# Shaping a minibinder against ResA

We began with a 77-residue minibinder lying against ResA, a thiol-disulfide oxidoreductase from Emticicia.

Target sequence: MSKYLILFLLSLLSFKTFAQEENPYEAYKVKWIGKPAPDFKYKDISGKEFFLSDLKGKVVLMNCWFINCSGCRIEYPGLQNLKNRLEKQHKADQIVLLSLALDSKEQLQEYLKKMPLNFFHMADAGEITQGIYGALGFPTNLIIDKNGIIRHIKLGGSPQSADDIEYEMLQLLKK

Starting binder: MEKDELYFSFPLEKDLPKDGPKEEVLKAFKEKAEEVGFPLDLPKTKKINGKEYDFTGEIFYDENLKKWILNADYEEK

Backbone model:
Amino acid sequence: MSKYLILFLLSLLSFKTFAQEENPYEAYKVKWIGKPAPDFKYKDISGKEFFLSDLKGKVVLMNCWFINCSGCRIEYPGLQNLKNRLEKQHKADQIVLLSLALDSKEQLQEYLKKMPLNFFHMADAGEITQGIYGALGFPTNLIIDKNGIIRHIKLGGSPQSADDIEYEMLQLLKK
Amino acid sequence: MEKDELYFSFPLEKDLPKDGPKEEVLKAFKEKAEEVGFPLDLPKTKKINGKEYDFTGEIFYDENLKKWILNADYEEK
Repeated sequence: MSKYLILFLLSLLSFKTFAQEENPYEAYKVKWIGKPAPDFKYKDISGKEFFLSDLKGKVVLMNCWFINCSGCRIEYPGLQNLKNRLEKQHKADQIVLLSLALDSKEQLQEYLKKMPLNFFHMADAGEITQGIYGALGFPTNLIIDKNGIIRHIKLGGSPQSADDIEYEMLQLLKK
Repeated sequence: MEKDELYFSFPLEKDLPKDGPKEEVLKAFKEKAEEVGFPLDLPKTKKINGKEYDFTGEIFYDENLKKWILNADYEEK
């Protein structure tokens, strides 16, 4: 083996500990998928409070968003119908839909009057979404299985977001 | 796959004036992306699953959040 091939191979060994270069969307998914969802106190705008860990036994959607987010607005109409579709399929009692908005409680309540969404709603959620969950941007949707494990992540919005989210949640119910 | 990556919004945590130059705001978004390991490469076009998309996004100041927002939006050609 030539000395240049040996030196090249030794240089590869020197880089074996470097992080794999990845698409940042895929890097976020690799970090979180298969991991226990970090626990936190969910504070609904109605005043109801619970820990995320209290929801074990159910499939959970965490919808991380803000009002003036373009991708969030694109997926919003589909999400508005999601609870009703789950009810018609007799699955709504096995799924929890959590909205985590960056906006203040007042701003969120005002928006929901015009644009109702049949989810639980947490305002001022930046310490959870951007902090604990390290959300790169919005929307960020995380789907958590009945054992509290993150199984699916959608980064960014699309007109198909709600259909894709519904499909993944229903698959998790079968497990 | 695929279309989810076309509509993604990024709030800037750094406080910059709402009346400040957008070039300074863009620089701050790039610096933040480098810090957290998320490239905010805003190409004029993208290719996803063999289809081409044009950048249609914007930078604006969100009065609700008191933050600059980057909407990284792409539309199919």

All structures and outcomes here were predicted by a model, and none was measured.

The binder's first strand ran along the target's loops, with Tyr7 and Ser9 making backbone hydrogen bonds to ResA's Gly157 and Phe138. Between them, Phe8 nestled against the target's Tyr25 and Phe138. Further along the binder, Leu65 met a largely hydrophobic patch around ResA's Phe66. Each trial mutated the baseline, the best design so far.

## Trial 1: p.Lys46Pro and p.Asn64Asp

Binder Lys46, in the second strand, had no lasting target contact, while the backbone of loop residue Asn64 hydrogen-bonded to ResA's Gln107. The modelled interface deteriorated. Asp64 still touched Gln107 but lost the bond. Pro46 made no contact, though a proline may have disturbed its strand.

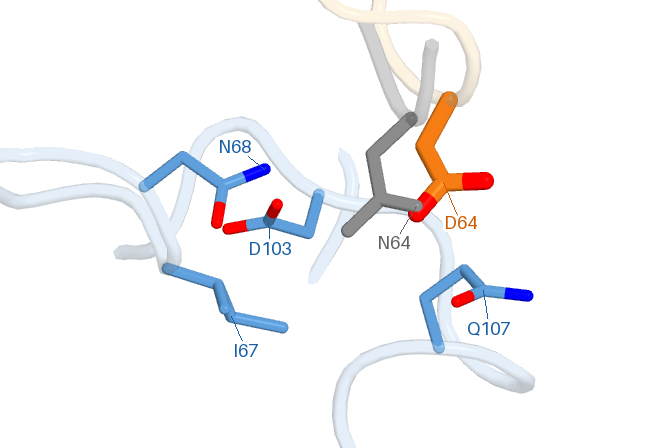
The p.Asn64Asp site near ResA's Asn68, Asp103 and Gln107, with old side chains gray, new ones orange and target residues blue. Throughout, dashed lines are the polar contacts of just the one model drawn; the text goes by what most predictions agree on, which may be fewer bonds.

## Trial 2: p.Pro39Ala, p.Asp62Ile and p.Asn64Arg

Alongside Asn64, this trial changed Pro39, which rested on ResA's Pro24, and Asp62, which hydrogen-bonded to its Asn68. Again the modelled interface deteriorated. Arg64 gained a salt bridge to the target's Asp103, but Ala39 only grazed Pro24, Ile62 turned to ResA's Phe66, and binder Phe60 left Asn68. Those losses may have outweighed the bridge.

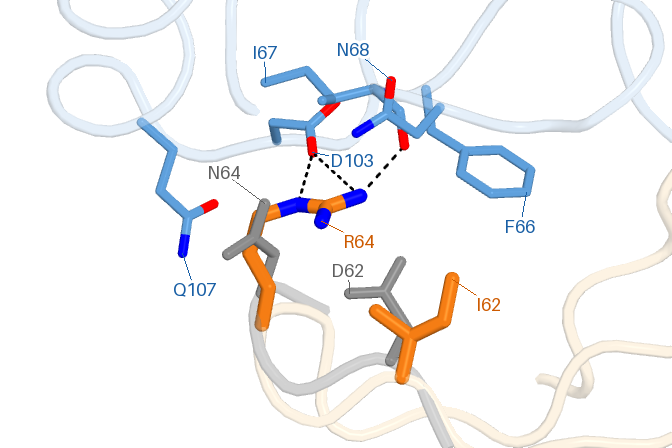
Mutations p.Asn64Arg and p.Asp62Ile beside ResA's Phe66, Asn68, Asp103 and Gln107.

## Trial 3: p.Phe38Gln and p.Leu65Glu

Both old residues sat in binder loops: Phe38 against ResA's Pro24, Tyr25 and Leu136, and Leu65 against its Phe66, Leu102 and Asp103. The modelled interface deteriorated sharply. Gln38 lost Tyr25, while Glu65 gave up the hydrophobic partners and put negative charge beside Asp103. Repulsion and poorer packing probably both contributed.

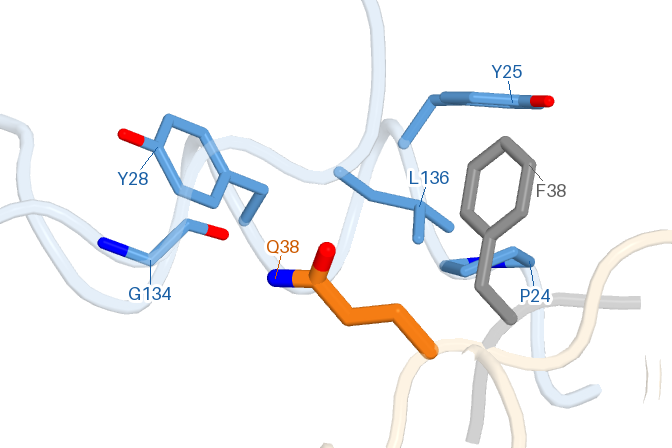
Mutation p.Phe38Gln near ResA's Pro24, Tyr25 and Leu136.

## Trial 4: p.Phe8Ser and p.Asn71Ser

Binder Phe8 spanned ResA's Tyr25, Phe138 and Leu155, and Asn71, in the fifth strand, hydrogen-bonded to its Ser70. The modelled interface held level, so the baseline stayed. Ser8 hydrogen-bonded to Tyr25, and Ser71 merely brushed Ser70. The contacts don't explain why losing the ring cost so little.

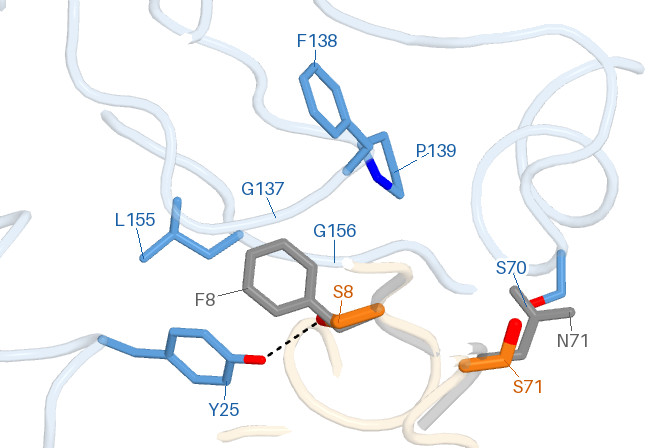
Mutations p.Phe8Ser and p.Asn71Ser with ResA's Tyr25, Ser70, Phe138 and Leu155.

## Trial 5: p.Glu5Met, p.Phe10Thr and p.Asp62Thr

In the binder's first strand, Glu5 touched ResA's Tyr25 and Phe10 covered its Leu136 and Gly137. Asp62 held the target's Asn68. Here the modelled interface deteriorated greatly. Met5 left Tyr25, and Thr10 traded packing for a hydrogen bond to Leu136's backbone. Thr62 kept its bond, making the strand mutations likelier causes.

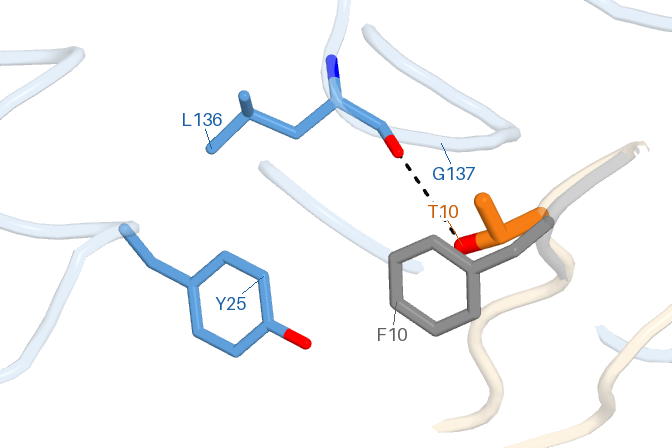
Mutation p.Phe10Thr beside ResA's Tyr25, Leu136 and Gly137.

## Trial 6: p.Pro39Arg and p.Asp73Gln

Binder Pro39 met ResA's Pro24, and Asp73 hydrogen-bonded to its Ser70. The modelled interface was essentially unchanged, and we kept the baseline. Neither new residue held a contact, but the pose shifted, bringing binder Ile48 and Tyr53 to the target's Pro159 and Arg73, perhaps in compensation.

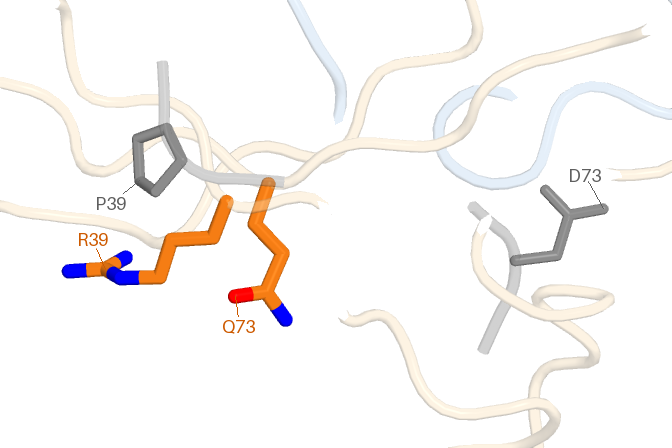
Mutations p.Pro39Arg and p.Asp73Gln, with the old binder overlaid on the new pose and no target residue near enough to draw.

## Trial 7: p.Pro11Val and p.Pro39Lys

Pro11, in the binder's first strand, touched ResA's Phe66 and Phe138, while Pro39 touched its Pro24. The modelled interface improved, and both mutations entered the baseline. Val11 kept both aromatic partners, Lys39 had none, and binder Phe8 reached the target's Leu136. Valine suits strands better than proline, a plausible explanation that this pair could not isolate.

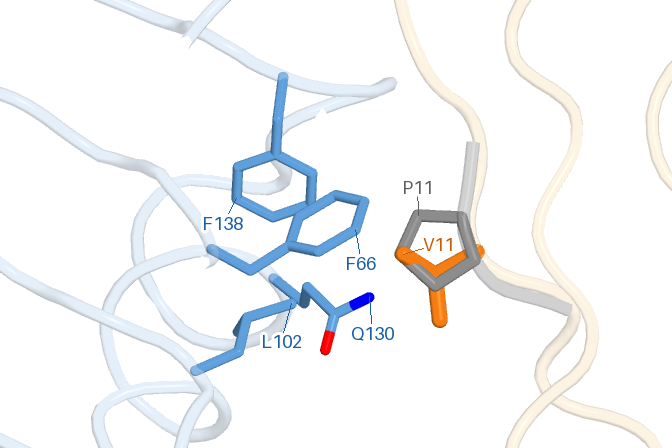
Mutation p.Pro11Val among ResA's Phe66, Leu102, Gln130 and Phe138.

## Trial 8: p.Glu5Lys and p.Asp62Thr

In the new baseline, Glu5 hydrogen-bonded to ResA's Asn23 and touched its Tyr25, and Asp62 still held its Asn68. The modelled interface neither improved nor deteriorated, so neither mutation was kept. Lys5 moved to the target's Ile74 and Pro159, and Thr62 preserved the hydrogen bond, suggesting an even exchange.

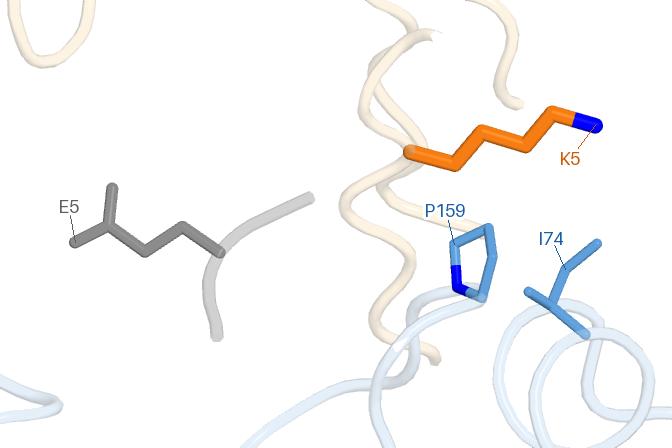
Mutation p.Glu5Lys near ResA's Ile74 and Pro159, with the old binder overlaid on the new pose.

## Trial 9: p.Glu5Lys, p.Phe10Tyr and p.Glu58Asp

Glu5 was changed again, now with Phe10, which lay on ResA's Leu136, and Glu58, a fourth-strand residue without stable target contact. This combination improved the modelled interface and became the baseline. Tyr10 kept Leu136 and added a hydrogen bond to ResA's Tyr25. Lys5 only skimmed the target, and Asp58 stayed clear. A ring that both packs and hydrogen-bonds is an attractive explanation, though tyrosine was never tried alone.

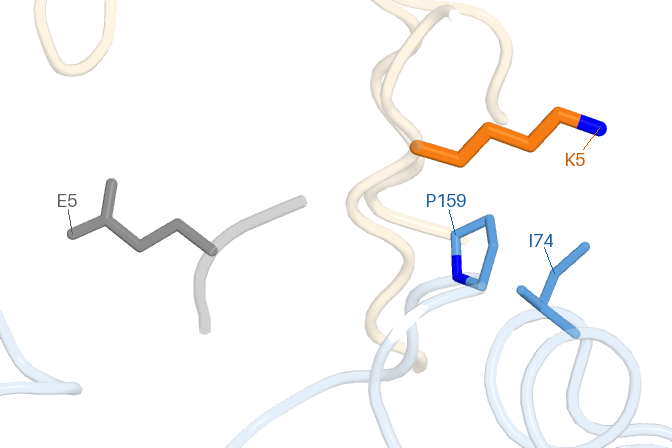
Mutation p.Glu5Lys beside ResA's Ile74 and Pro159, with the earlier binder superimposed on the new pose.

## Trial 10: p.Glu13Asp, p.Asp62Asn and p.Leu65Val

Binder Glu13 and Asp62 hydrogen-bonded to ResA's Gln130 and Asn68 respectively, and Leu65 covered the patch around its Phe66. The modelled interface deteriorated. Both bonds vanished, and Val65 retained only Phe66. The shorter side chains at 13 and 65 probably lacked reach.

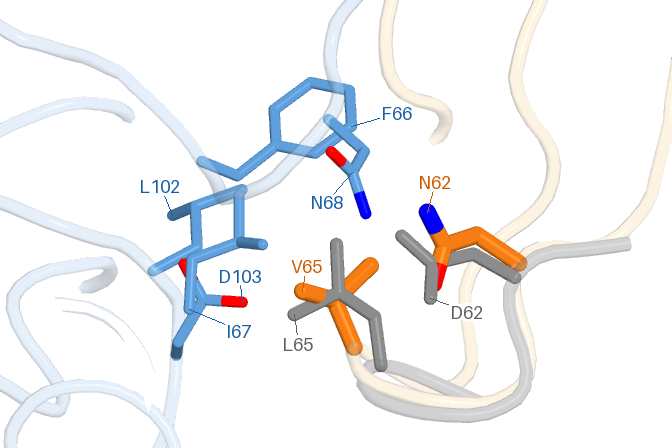
Mutations p.Leu65Val and p.Asp62Asn facing ResA's Phe66, Asn68, Leu102 and Asp103.

## Trial 11: p.Leu6Gln and p.Asp62Glu

Binder Leu6 just grazed ResA's Gly157, while Asp62 bonded to its Asn68. With the modelled interface much the same, the baseline stood. Gln6 remained peripheral and Glu62 kept the bond, so the longer acid apparently fitted.

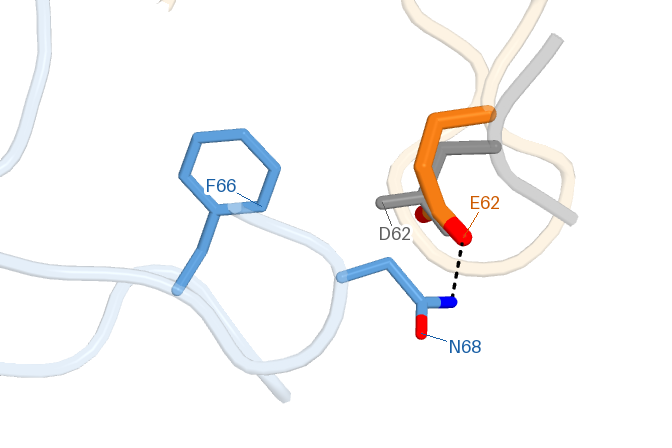
Mutation p.Asp62Glu beside ResA's Phe66 and Asn68.

## Trial 12: p.Asp58Lys, p.Phe60Tyr and p.Asn64Lys

On the binder, Asp58 had no steady partner, Phe60 leaned on ResA's Asn68, and Asn64 bonded to its Gln107. The modelled interface deteriorated. Lys58 stayed clear and Tyr60 hydrogen-bonded to Asn68's backbone, but Lys64 lost the Gln107 bond, as aspartate had. Binder Asn71 also lost its bond to ResA's Ser70, so the cost may have been shared.

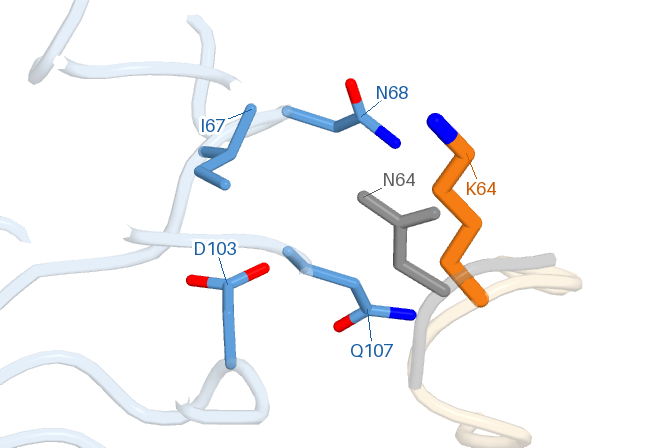
Mutation p.Asn64Lys near ResA's Ile67, Asp103 and Gln107.

## Trial 13: p.Tyr7Asn and p.Leu65Tyr

Binder Tyr7 lay along ResA's Ser70, Gly71 and Ile74, and Leu65 against its Phe66, Leu102 and Asp103. A large deterioration of the modelled interface followed. Asn7 kept the backbone bond to the target's Gly157 but left Ser70, while Tyr65 touched only Leu102. One side chain was perhaps too small, the other too bulky.

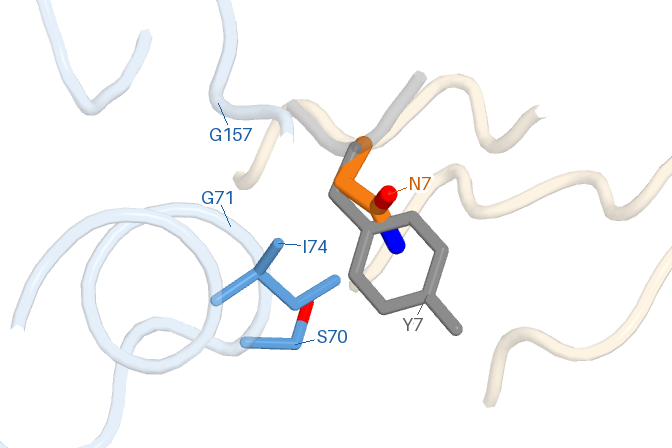
Mutation p.Tyr7Asn with ResA's Ser70, Gly71, Ile74 and Gly157.

## Trial 14: p.Leu6Arg and p.Tyr7Arg

This trial replaced the binder's peripheral Leu6, near ResA's Gly157, and its well-packed neighbor Tyr7. The modelled interface deteriorated severely. Yet Arg6 hydrogen-bonded to the target's Leu155, Gly156, Ser158 and Ser161, and Arg7 kept tyrosine's partners and bonded to Ser70. Binder Ser9 and Asp73 lost hydrogen bonds to Ser70, and Asn64 its bond to Gln107, so the arginines may have disrupted better interactions than they supplied.

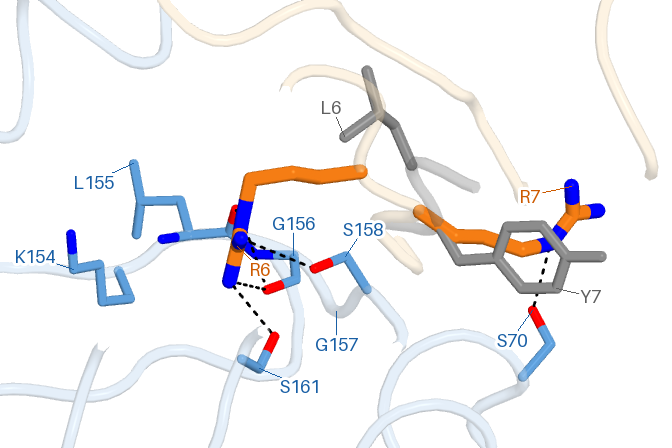
Mutations p.Tyr7Arg and p.Leu6Arg near ResA's Ser70, Leu155, Gly156, Ser158 and Ser161.

## Trial 15: p.Asp62Thr and p.Asn64Arg

Binder Asp62 and Asn64 held ResA's Asn68 and Gln107 respectively. The modelled interface showed no clear change, leaving the baseline in place. Thr62 lost contact, while Arg64 touched Gln107 and hydrogen-bonded to the target's Ile67 backbone, possibly compensating. Binder Tyr10 also lost its bond to ResA's Tyr25, so that bond seemed dispensable here.

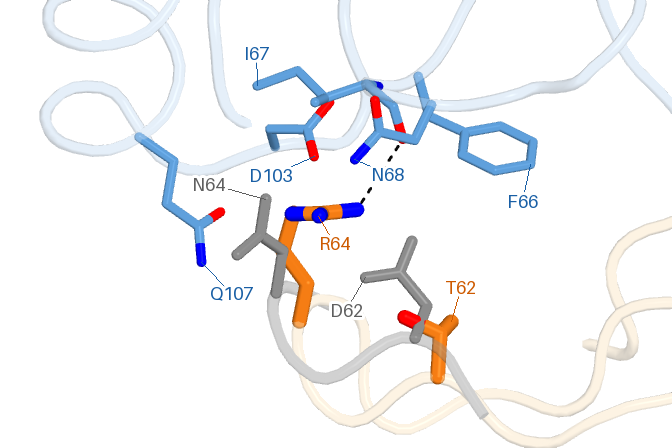
Mutations p.Asn64Arg and p.Asp62Thr near ResA's Ile67, Asn68 and Gln107.

## The resulting design

The best design came from trial 9 and carried p.Glu5Lys, p.Phe10Tyr, p.Pro11Val, p.Pro39Lys and p.Glu58Asp. Its modelled interface was confidently predicted and had improved greatly over the start.

Final binder: MEKDKLYFSYVLEKDLPKDGPKEEVLKAFKEKAEEVGFKLDLPKTKKINGKEYDFTGDIFYDENLKKWILNADYEEK

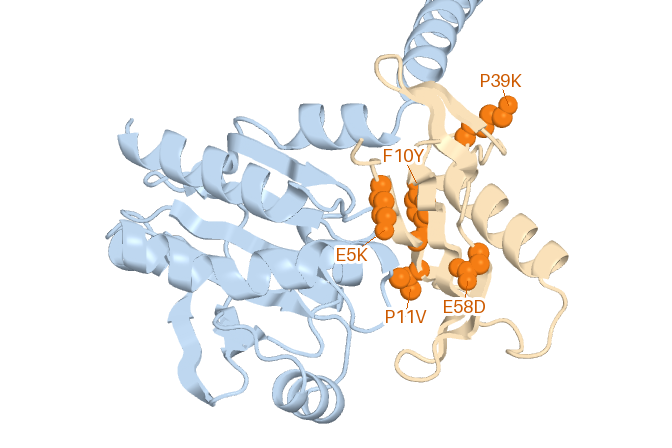
The final complex, with ResA pale blue, the binder pale orange and side chains that differ from the start as orange spheres.

## What ResA wants from a binder

The predictions favored a strand whose positions 7 and 9 made backbone hydrogen bonds to ResA's Gly157 and Phe138. Along it, they favored tyrosine at 7 against the target's Ile74, an aromatic ring at 10 over its Leu136, and valine at 11 against its Phe66 and Phe138. Binder Phe8 packed broadly but proved replaceable.

Elsewhere on the binder, they favored leucine at 65 for the target's Phe66 and Leu102, since every design replacing it deteriorated. Polar contacts lined the edges: binder Glu13 to ResA's Gln130, and Asn64 to its Gln107. Position 62 tolerated aspartate, glutamate or threonine.

The predictions argued against negative charge beside ResA's Asp103, replacing the binder's rings at 7 and 10 with non-aromatic polar residues, and adding hydrogen bonds at the expense of established contacts. Because mutations always came in groups, each of these preferences remained an inference.